Scientist: The target is ATP synthase F1 subunit delta from Akkermansiaceae, with this sequence: MKISKEVQAQARRLMRLCIGADGLMDESIVRQVADKIAADKPRNYLALLTAFTELVRLECAAHTATITSAVPLTEAEQAAIQAKLNARQAGLNYEWQVDSSLIAGLTVKVGDNVTDASVRTRIEQLTKTL
The binder is a nanobody, which starts as: QVQLVESGGGLVQAGGSLRLSCAASGYTSGIDYMGWYRQAPGKERELVAGIISLIDLTYYADSVKGRFTISRDNAKNTVYLQMNSLKPEDTAVYYCAAIRVAPGRTDYWGQGTQVTVSS

Predicted structure:
Amino acid sequence: MKISKEVQAQARRLMRLCIGADGLMDESIVRQVADKIAADKPRNYLALLTAFTELVRLECAAHTATITSAVPLTEAEQAAIQAKLNARQAGLNYEWQVDSSLIAGLTVKVGDNVTDASVRTRIEQLTKTL
Amino acid sequence: QVQLVESGGGLVQAGGSLRLSCAASGYTSGIDYMGWYRQAPGKERELVAGIISLIDLTYYADSVKGRFTISRDNAKNTVYLQMNSLKPEDTAVYYCAAIRVAPGRTDYWGQGTQVTVSS
Repeated sequence: MKISKEVQAQARRLMRLCIGADGLMDESIVRQVADKIAADKPRNYLALLTAFTELVRLECAAHTATITSAVPLTEAEQAAIQAKLNARQAGLNYEWQVDSSLIAGLTVKVGDNVTDASVRTRIEQLTKTL
Repeated sequence: QVQLVESGGGLVQAGGSLRLSCAASGYTSGIDYMGWYRQAPGKERELVAGIISLIDLTYYADSVKGRFTISRDNAKNTVYLQMNSLKPEDTAVYYCAAIRVAPGRTDYWGQGTQVTVSS
């Protein structure tokens, strides 16, 4: 489905109204906006709803930290990572994943930003003498 | 520029009702949202109710749903907040707000009207 520039602009205007003064998305407003569009079925409502829900998904992803590790992390390790990430960005939700195909280390993704604490990073740390 | 003037605040006993009004004047074309926020002493300002013009949605915070009703008179550029079944925790300064989100977000605020609910 191609979404017109007008419909995209409408979706962005609606999404901006769902963001509170604290910079965080209000899920109650989001739900009510989506329900209103679906109930009233204004002209091009499927395109509008598609564009709006994609913006909601992107906003949620921007506040979700996904930590992928080769083996399950202990609660203490999870807390340490959360403390470091919360100091950099408030309002994060955390998802913990295990991918046994990783050789070592862990991957941290917040939105589209990916931090790779892999073998390459460990090699670089070893070459930096104190 | 947009000016917002609130009226209708006051002192009322618990279980009572008040009706707030907010008249908008100035350049009101393109306003995307009009509504009400409130701030109790020592607390953060919170959204109470609003109207999103693009989709004609009335929105309510969970704490006031079923007790408060927002409405507007487009001919007068005025929004109203009918507050029923008032509780002491509704005591706050109530602010009218208007928001224009494009090209950049601009928030307009009234000076506020005190609502005090006695037990």
All the structures and binding outcomes we discuss are computed predictions, not laboratory measurements.
Could you say whether Asp56Gln with Thr58Lys is a favourable change for binding this target?

Colleague: Yes, favourable: the pair is predicted to bind better, so both changes carry forward. Counting straight along the chain, both positions sit in CDR2. Residue 56 grazes the target's Lys36 and residue 58 grazes its Gln32, before and after alike. The contacts therefore don't explain the gain, and nothing here says which change supplies it.

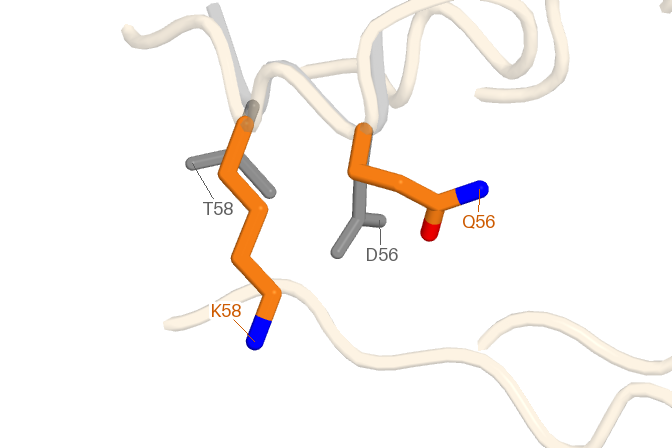
Close-up of Asp56Gln and Thr58Lys, with the old side chains in gray and the new ones in orange; no target residue is close enough to be drawn. The close-ups each come from a single predicted structure, whose polar contacts are dashed; the text goes by what most predictions agree on, which may be fewer bonds.

Scientist: How does Tyr33Met alter the way the binder recognises the target?

Colleague: Recognition is predicted to improve, and methionine joins the running best. Position 33 is in CDR1, where both the old tyrosine and the new methionine touch the target's Leu17 only lightly. Methionine lacks tyrosine's polar hydroxyl, which may suit a leucine neighbour better, though so light a contact is thin evidence.

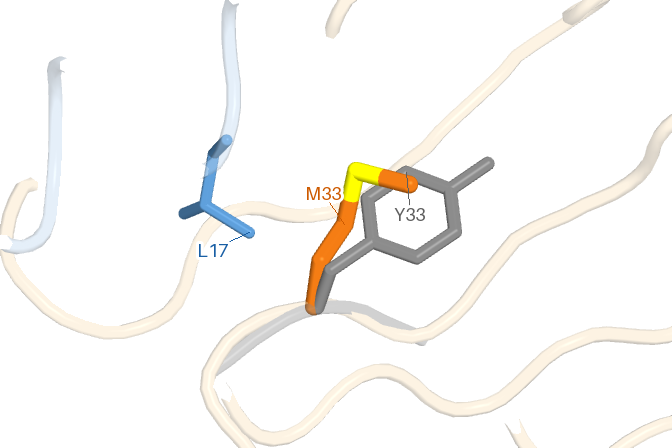
Close-up of Tyr33Met beside the target's Leu17.

Scientist: Does Leu57Ile undermine what the running best already does well against the target?

Colleague: Yes, badly: predicted binding is far worse, and leucine stays. In CDR2, Leu57 lies against the target's Gln32, Val33 and Lys36, while isoleucine keeps only Lys36. Neighbours suffer too: the binder's Ile55 loses Val33 and Lys36, and its Tyr59 loses its packing on Ser28. The two side chains are about equally large and greasy, so the likely culprit is isoleucine's different shape.

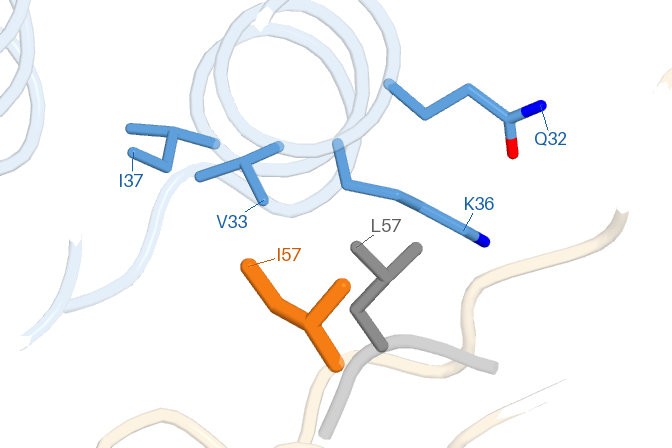
Close-up of Leu57Ile with the target's Gln32, Val33, Lys36 and Ile37.

Scientist: Is Val101Gln a favourable change for binding?

Colleague: No, unfavourable: it is predicted to bind worse, so valine is kept. Val101, in CDR3, packs against the target's Arg13, Arg16 and Leu17, and its backbone hydrogen-bonds to Arg16. Glutamine keeps the Leu17 contact and its side chain gains a hydrogen bond to the backbone of Arg13, but the rest goes. In CDR2, Tyr59 also loses its hydrogen bond to Ser28 and its packing there. One new polar contact probably doesn't repay the lost nonpolar packing.

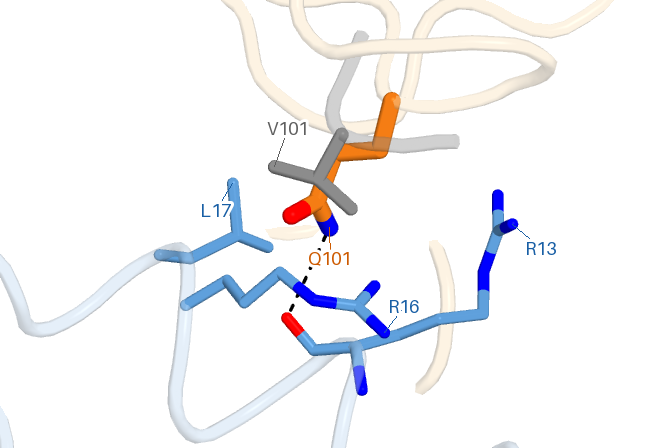
Close-up of Val101Gln with the target's Arg13, Arg16 and Leu17.

Scientist: How do Ile52Leu and Lys58Pro, made together, alter the way the binder recognises the target?

Colleague: Recognition is predicted to worsen greatly, and neither change is kept. Both are in CDR2. In the running best, Ile52 packs against the target's Leu17, and Lys58 just brushes Gln32. With the pair in place, the model no longer settles on a reliable way for the binder to sit, so there are no new contacts to compare. Proline stiffens a backbone and may disturb the loop, but the two changes can't be separated.

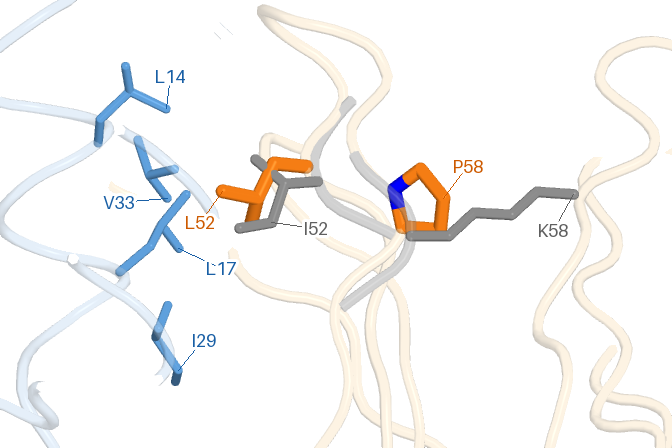
Close-up of Ile52Leu and Lys58Pro with the target's Leu14, Leu17, Ile29 and Val33.

Scientist: Does Arg105Ile undermine what the running best does well?

Colleague: No, it keeps pace: predicted binding is about the same, and the running best still has arginine. That CDR3 side chain hydrogen-bonds to the backbone of the target's Arg16 and Ile19. Isoleucine can't, and packs against Arg16 instead, while Val101 loses its backbone hydrogen bond to Arg16. The new nonpolar contact may make up for the lost polar ones.

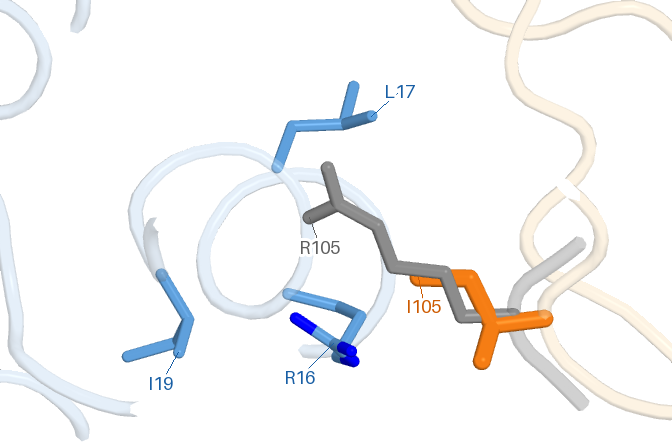
Close-up of Arg105Ile with the target's Arg16, Leu17 and Ile19.

Scientist: Is the double change Leu54Asn with Tyr59His favourable?

Colleague: No, strongly unfavourable by prediction, and both CDR2 positions stay as they were. Leu54 packs on the target's Gln10 and Leu14; asparagine makes only passing contact with those two and Arg13. His59 still covers Ser28, Ile29 and Gln32, but trades tyrosine's hydrogen bond to Ser28 for one to Gln32. Ile55 also loses Ile37. The small, polar asparagine fills the space beside Leu14 less well, which may contribute, but the design doesn't isolate either change.

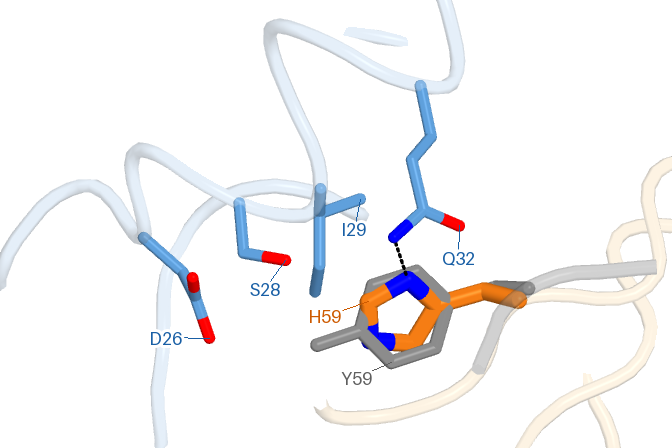
Close-up of Tyr59His with the target's Asp26, Ser28, Ile29 and Gln32.

Scientist: And Leu54Met alone, how does that alter recognition?

Colleague: Recognition is predicted to be essentially unchanged, so leucine remains in the running best. Methionine keeps the packing on the target's Gln10 and Leu14 and adds Arg13. It is nonpolar and of similar size, which probably lets it stand in for leucine. The additional contact brings no clear predicted gain.

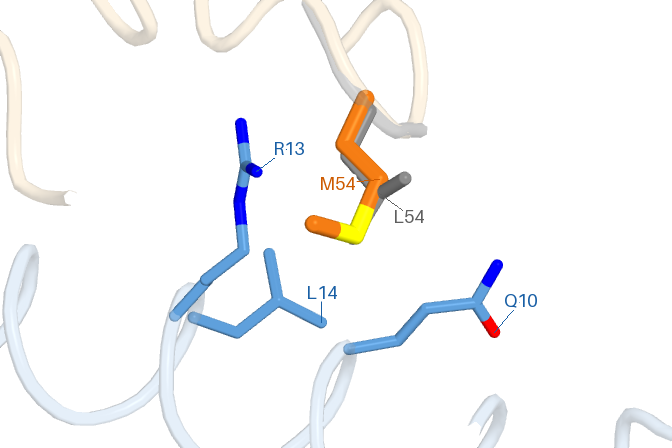
Close-up of Leu54Met with the target's Gln10, Arg13 and Leu14.

Scientist: Does combining Tyr59Leu with Arg105Gln undermine the running best?

Colleague: No, the pair holds level in the predictions, and neither change is adopted. In CDR2, Leu59 keeps Ile29 but gives up tyrosine's packing on Ser28 and Gln32 and its hydrogen bond to Ser28. In CDR3, Gln105 hydrogen-bonds to Arg16 but no longer reaches Ile19. Elsewhere, the binder's Asp62 loses its salt bridge with the target's Arg31, and Val101 its backbone hydrogen bond to Arg16. Met33 now packs on Leu17, which may offset some of that.

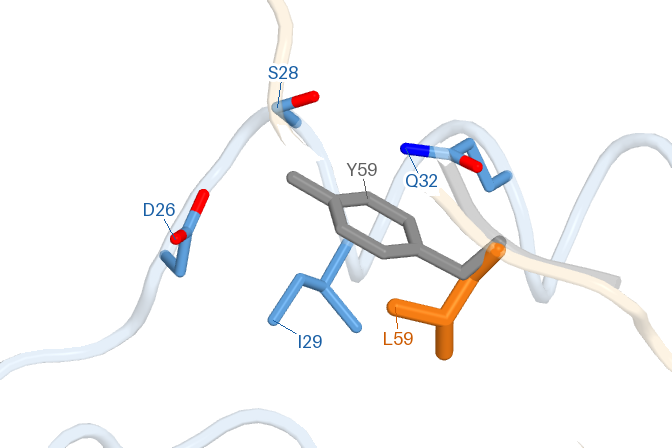
Close-up of Tyr59Leu with the target's Asp26, Ser28, Ile29 and Gln32.

Scientist: Would Asp32Tyr together with Leu54Gln be favourable?

Colleague: No, predicted binding is far worse, and the running best is untouched. Asp32, in CDR1, forms a salt bridge with the target's Arg13 and packs on Leu17; Leu54 covers Gln10 and Leu14. Once both are replaced, the modelled placement can't be trusted. Tyrosine has no negative charge to pair with Arg13, and glutamine is more polar than leucine. Either loss could matter, and the pair doesn't say which does.

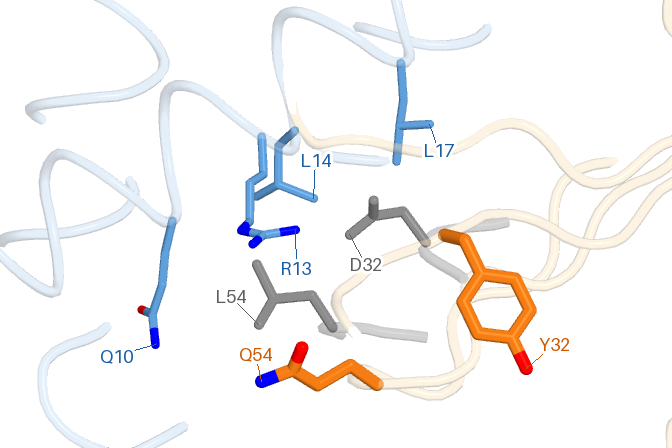
Close-up of Asp32Tyr and Leu54Gln, laid onto the earlier design's pose, with the target's Gln10, Arg13, Leu14 and Leu17.

Scientist: How do Leu54His and Leu57Trp together alter recognition?

Colleague: Recognition is predicted to worsen sharply, and both leucines stay. They hold neighbouring parts of the surface from CDR2: Leu54 on Gln10 and Leu14, Leu57 on Gln32, Val33 and Lys36. The changed binder has no dependable predicted placement. Histidine is more polar than leucine and tryptophan much bulkier, so both may fit poorly, but their shares can't be told apart.

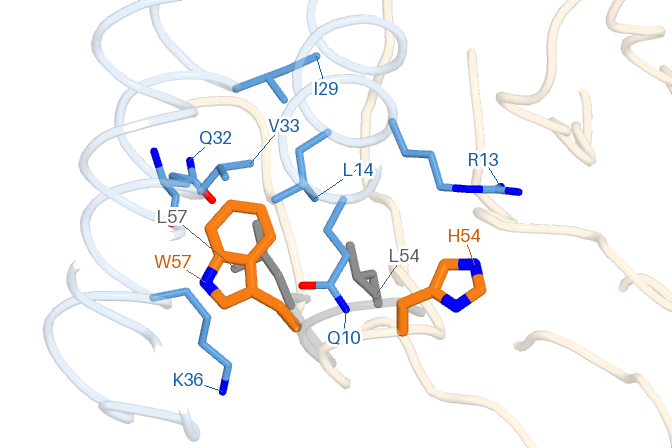
Close-up of Leu54His and Leu57Trp, laid onto the earlier design's pose, with the target's Gln10, Arg13, Leu14, Ile29, Gln32, Val33 and Lys36.

Scientist: Does Thr106Tyr undermine what the running best already does?

Colleague: No, it is predicted to perform about equally, and threonine is retained. Position 106, late in CDR3, has no lasting contact with the target, and the larger tyrosine finds none either. Asp62 does lose its salt bridge with Arg31, yet the prediction hardly moves. That suggests this ion pair adds little here.

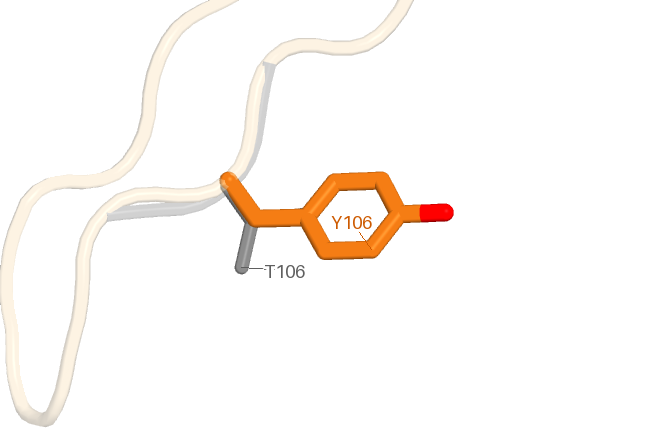
Close-up of Thr106Tyr, where no target residue is close enough to be drawn.

Scientist: Is Met33Phe with Lys58Thr a favourable change?

Colleague: Neutral: the prediction is neither clearly better nor clearly worse, so methionine and lysine stay. Phe33 touches Leu17 as lightly as methionine does, and Thr58, the starting residue restored, still only skims Gln32. With the contacts so alike, a level result is unsurprising. It also hints that Lys58 is not essential, at least alongside Phe33.

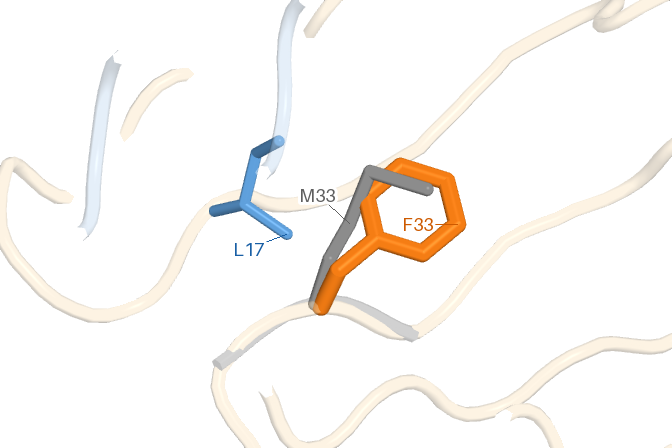
Close-up of Met33Phe, from the design that also carries Lys58Thr, beside the target's Leu17.

Scientist: Then how does Met33Phe on its own alter recognition?

Colleague: Recognition is again predicted to be about the same, and methionine keeps its place. Phenylalanine makes the same slight contact with Leu17. Both side chains are nonpolar, which fits the idea that this spot tolerates either of them.

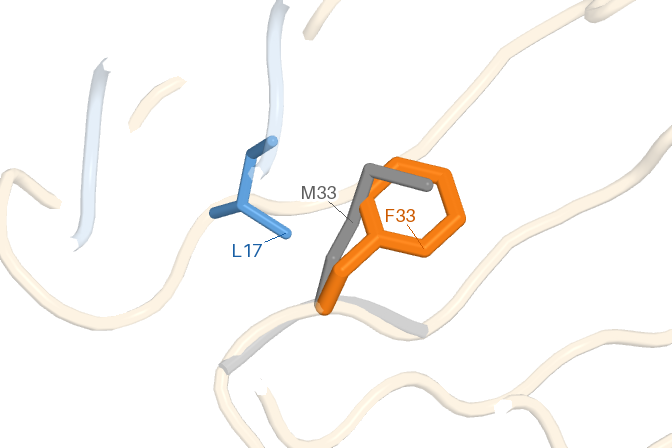
Close-up of Met33Phe as a single change, beside the target's Leu17.

Scientist: Does Asp32Arg with Arg105Lys undermine the running best?

Colleague: Yes, severely, according to the predictions, so Asp32 and Arg105 both remain. Asp32 has its salt bridge with the target's Arg13, and Arg105 its hydrogen bonds to the backbone of Arg16 and Ile19. No confident arrangement survives the double change. An arginine at 32 would bring positive charge towards Arg13, a probable source of repulsion. Lysine keeps the charge at 105, but its own effect isn't isolated.

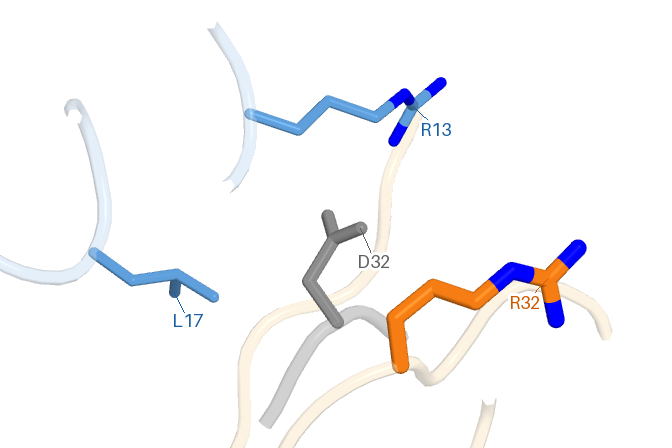
Close-up of Asp32Arg, laid onto the earlier design's pose, with the target's Arg13 and Leu17.

Scientist: Is Pro103Lys favourable for binding?

Colleague: Neutral, by prediction, and proline stays. Pro103, in CDR3, only skims the target's Arg16, and lysine makes no lasting contact at all. Met33 meanwhile settles more firmly against Leu17. Little was resting on position 103, which probably explains why so little changes.

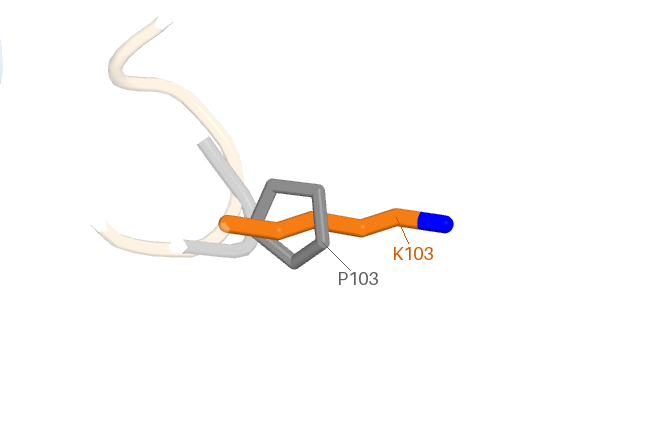
Close-up of Pro103Lys, where no target residue is close enough to be drawn.

Scientist: How do Leu57Phe and Pro103Gly together alter the way the binder recognises the target?

Colleague: Recognition is predicted to be far worse, and neither change is taken up. Leu57 again gives up its place against Gln32, Val33 and Lys36, and the model offers no reliable replacement. Phenylalanine is bulkier and may not fit there. Glycine makes a backbone more flexible, so it can't be cleared of blame, even though lysine was tolerated at 103.

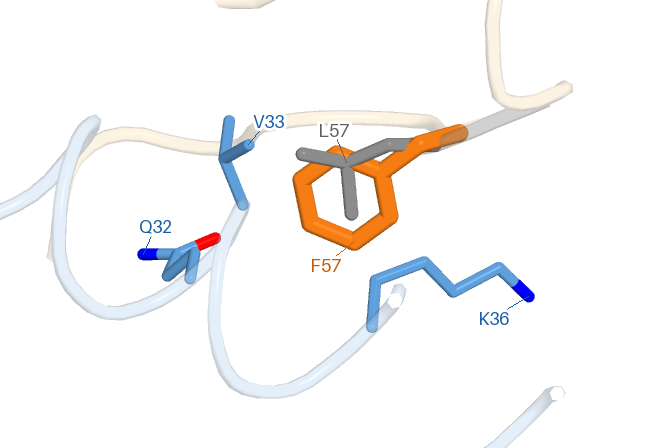
Close-up of Leu57Phe with the target's Gln32, Val33 and Lys36.

Scientist: Which design is the overall best, then?

Colleague: The one carrying Tyr33Met, Asp56Gln and Thr58Lys, predicted to bind far better than the start, with moderate confidence in its modelled interface: QVQLVESGGGLVQAGGSLRLSCAASGYTSGIDMMGWYRQAPGKERELVAGIISLIQLKYYADSVKGRFTISRDNAKNTVYLQMNSLKPEDTAVYYCAAIRVAPGRTDYWGQGTQVTVSS

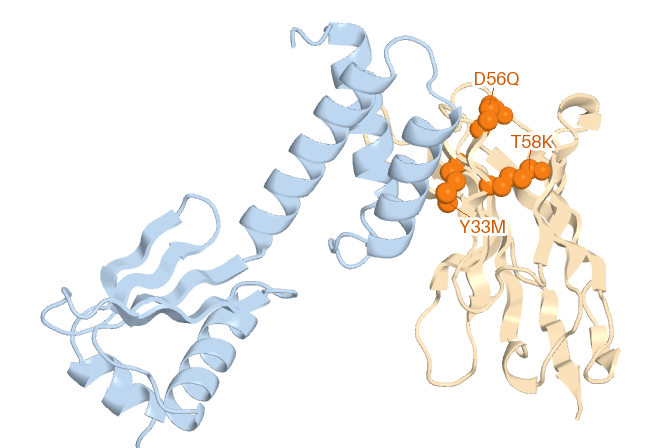
The whole final complex, with the target in pale blue, the binder in pale orange and the side chains that differ from the start as orange spheres.

Scientist: What does this target want from a binder?

Colleague: The predictions favor nonpolar side chains of the right shape over the target's Leu14, Leu17, Val33 and Ile37, with polar groups placed around them. Position 57 looks strictest: leucine is preferred, since isoleucine alone does great harm and the designs with tryptophan or phenylalanine also fail. At 54, leucine or methionine serves, while asparagine, glutamine and histidine appear only in failing pairs. Valine suits 101, where glutamine costs binding. Keep isoleucine at 52, though leucine was tried only beside a proline. Ile55 and Ile99 also pack on this surface but are untested.

At 32, a negative charge facing Arg13 seems wise; tyrosine and arginine both sit in failing pairs, so that lesson is likely rather than proven. At 33, a nonpolar methionine or phenylalanine is favored over tyrosine.

Other positions are more forgiving. Arg105 can become isoleucine, or glutamine alongside Tyr59Leu, without clear loss. Lysine at 103 and tyrosine at 106 are tolerated but bring no gain. Gln56 and Lys58 help as a pair, for reasons the contacts don't show.

Above all, avoid polar replacements at 54 and 101, reshaping 57, and adding positive charge near Arg13.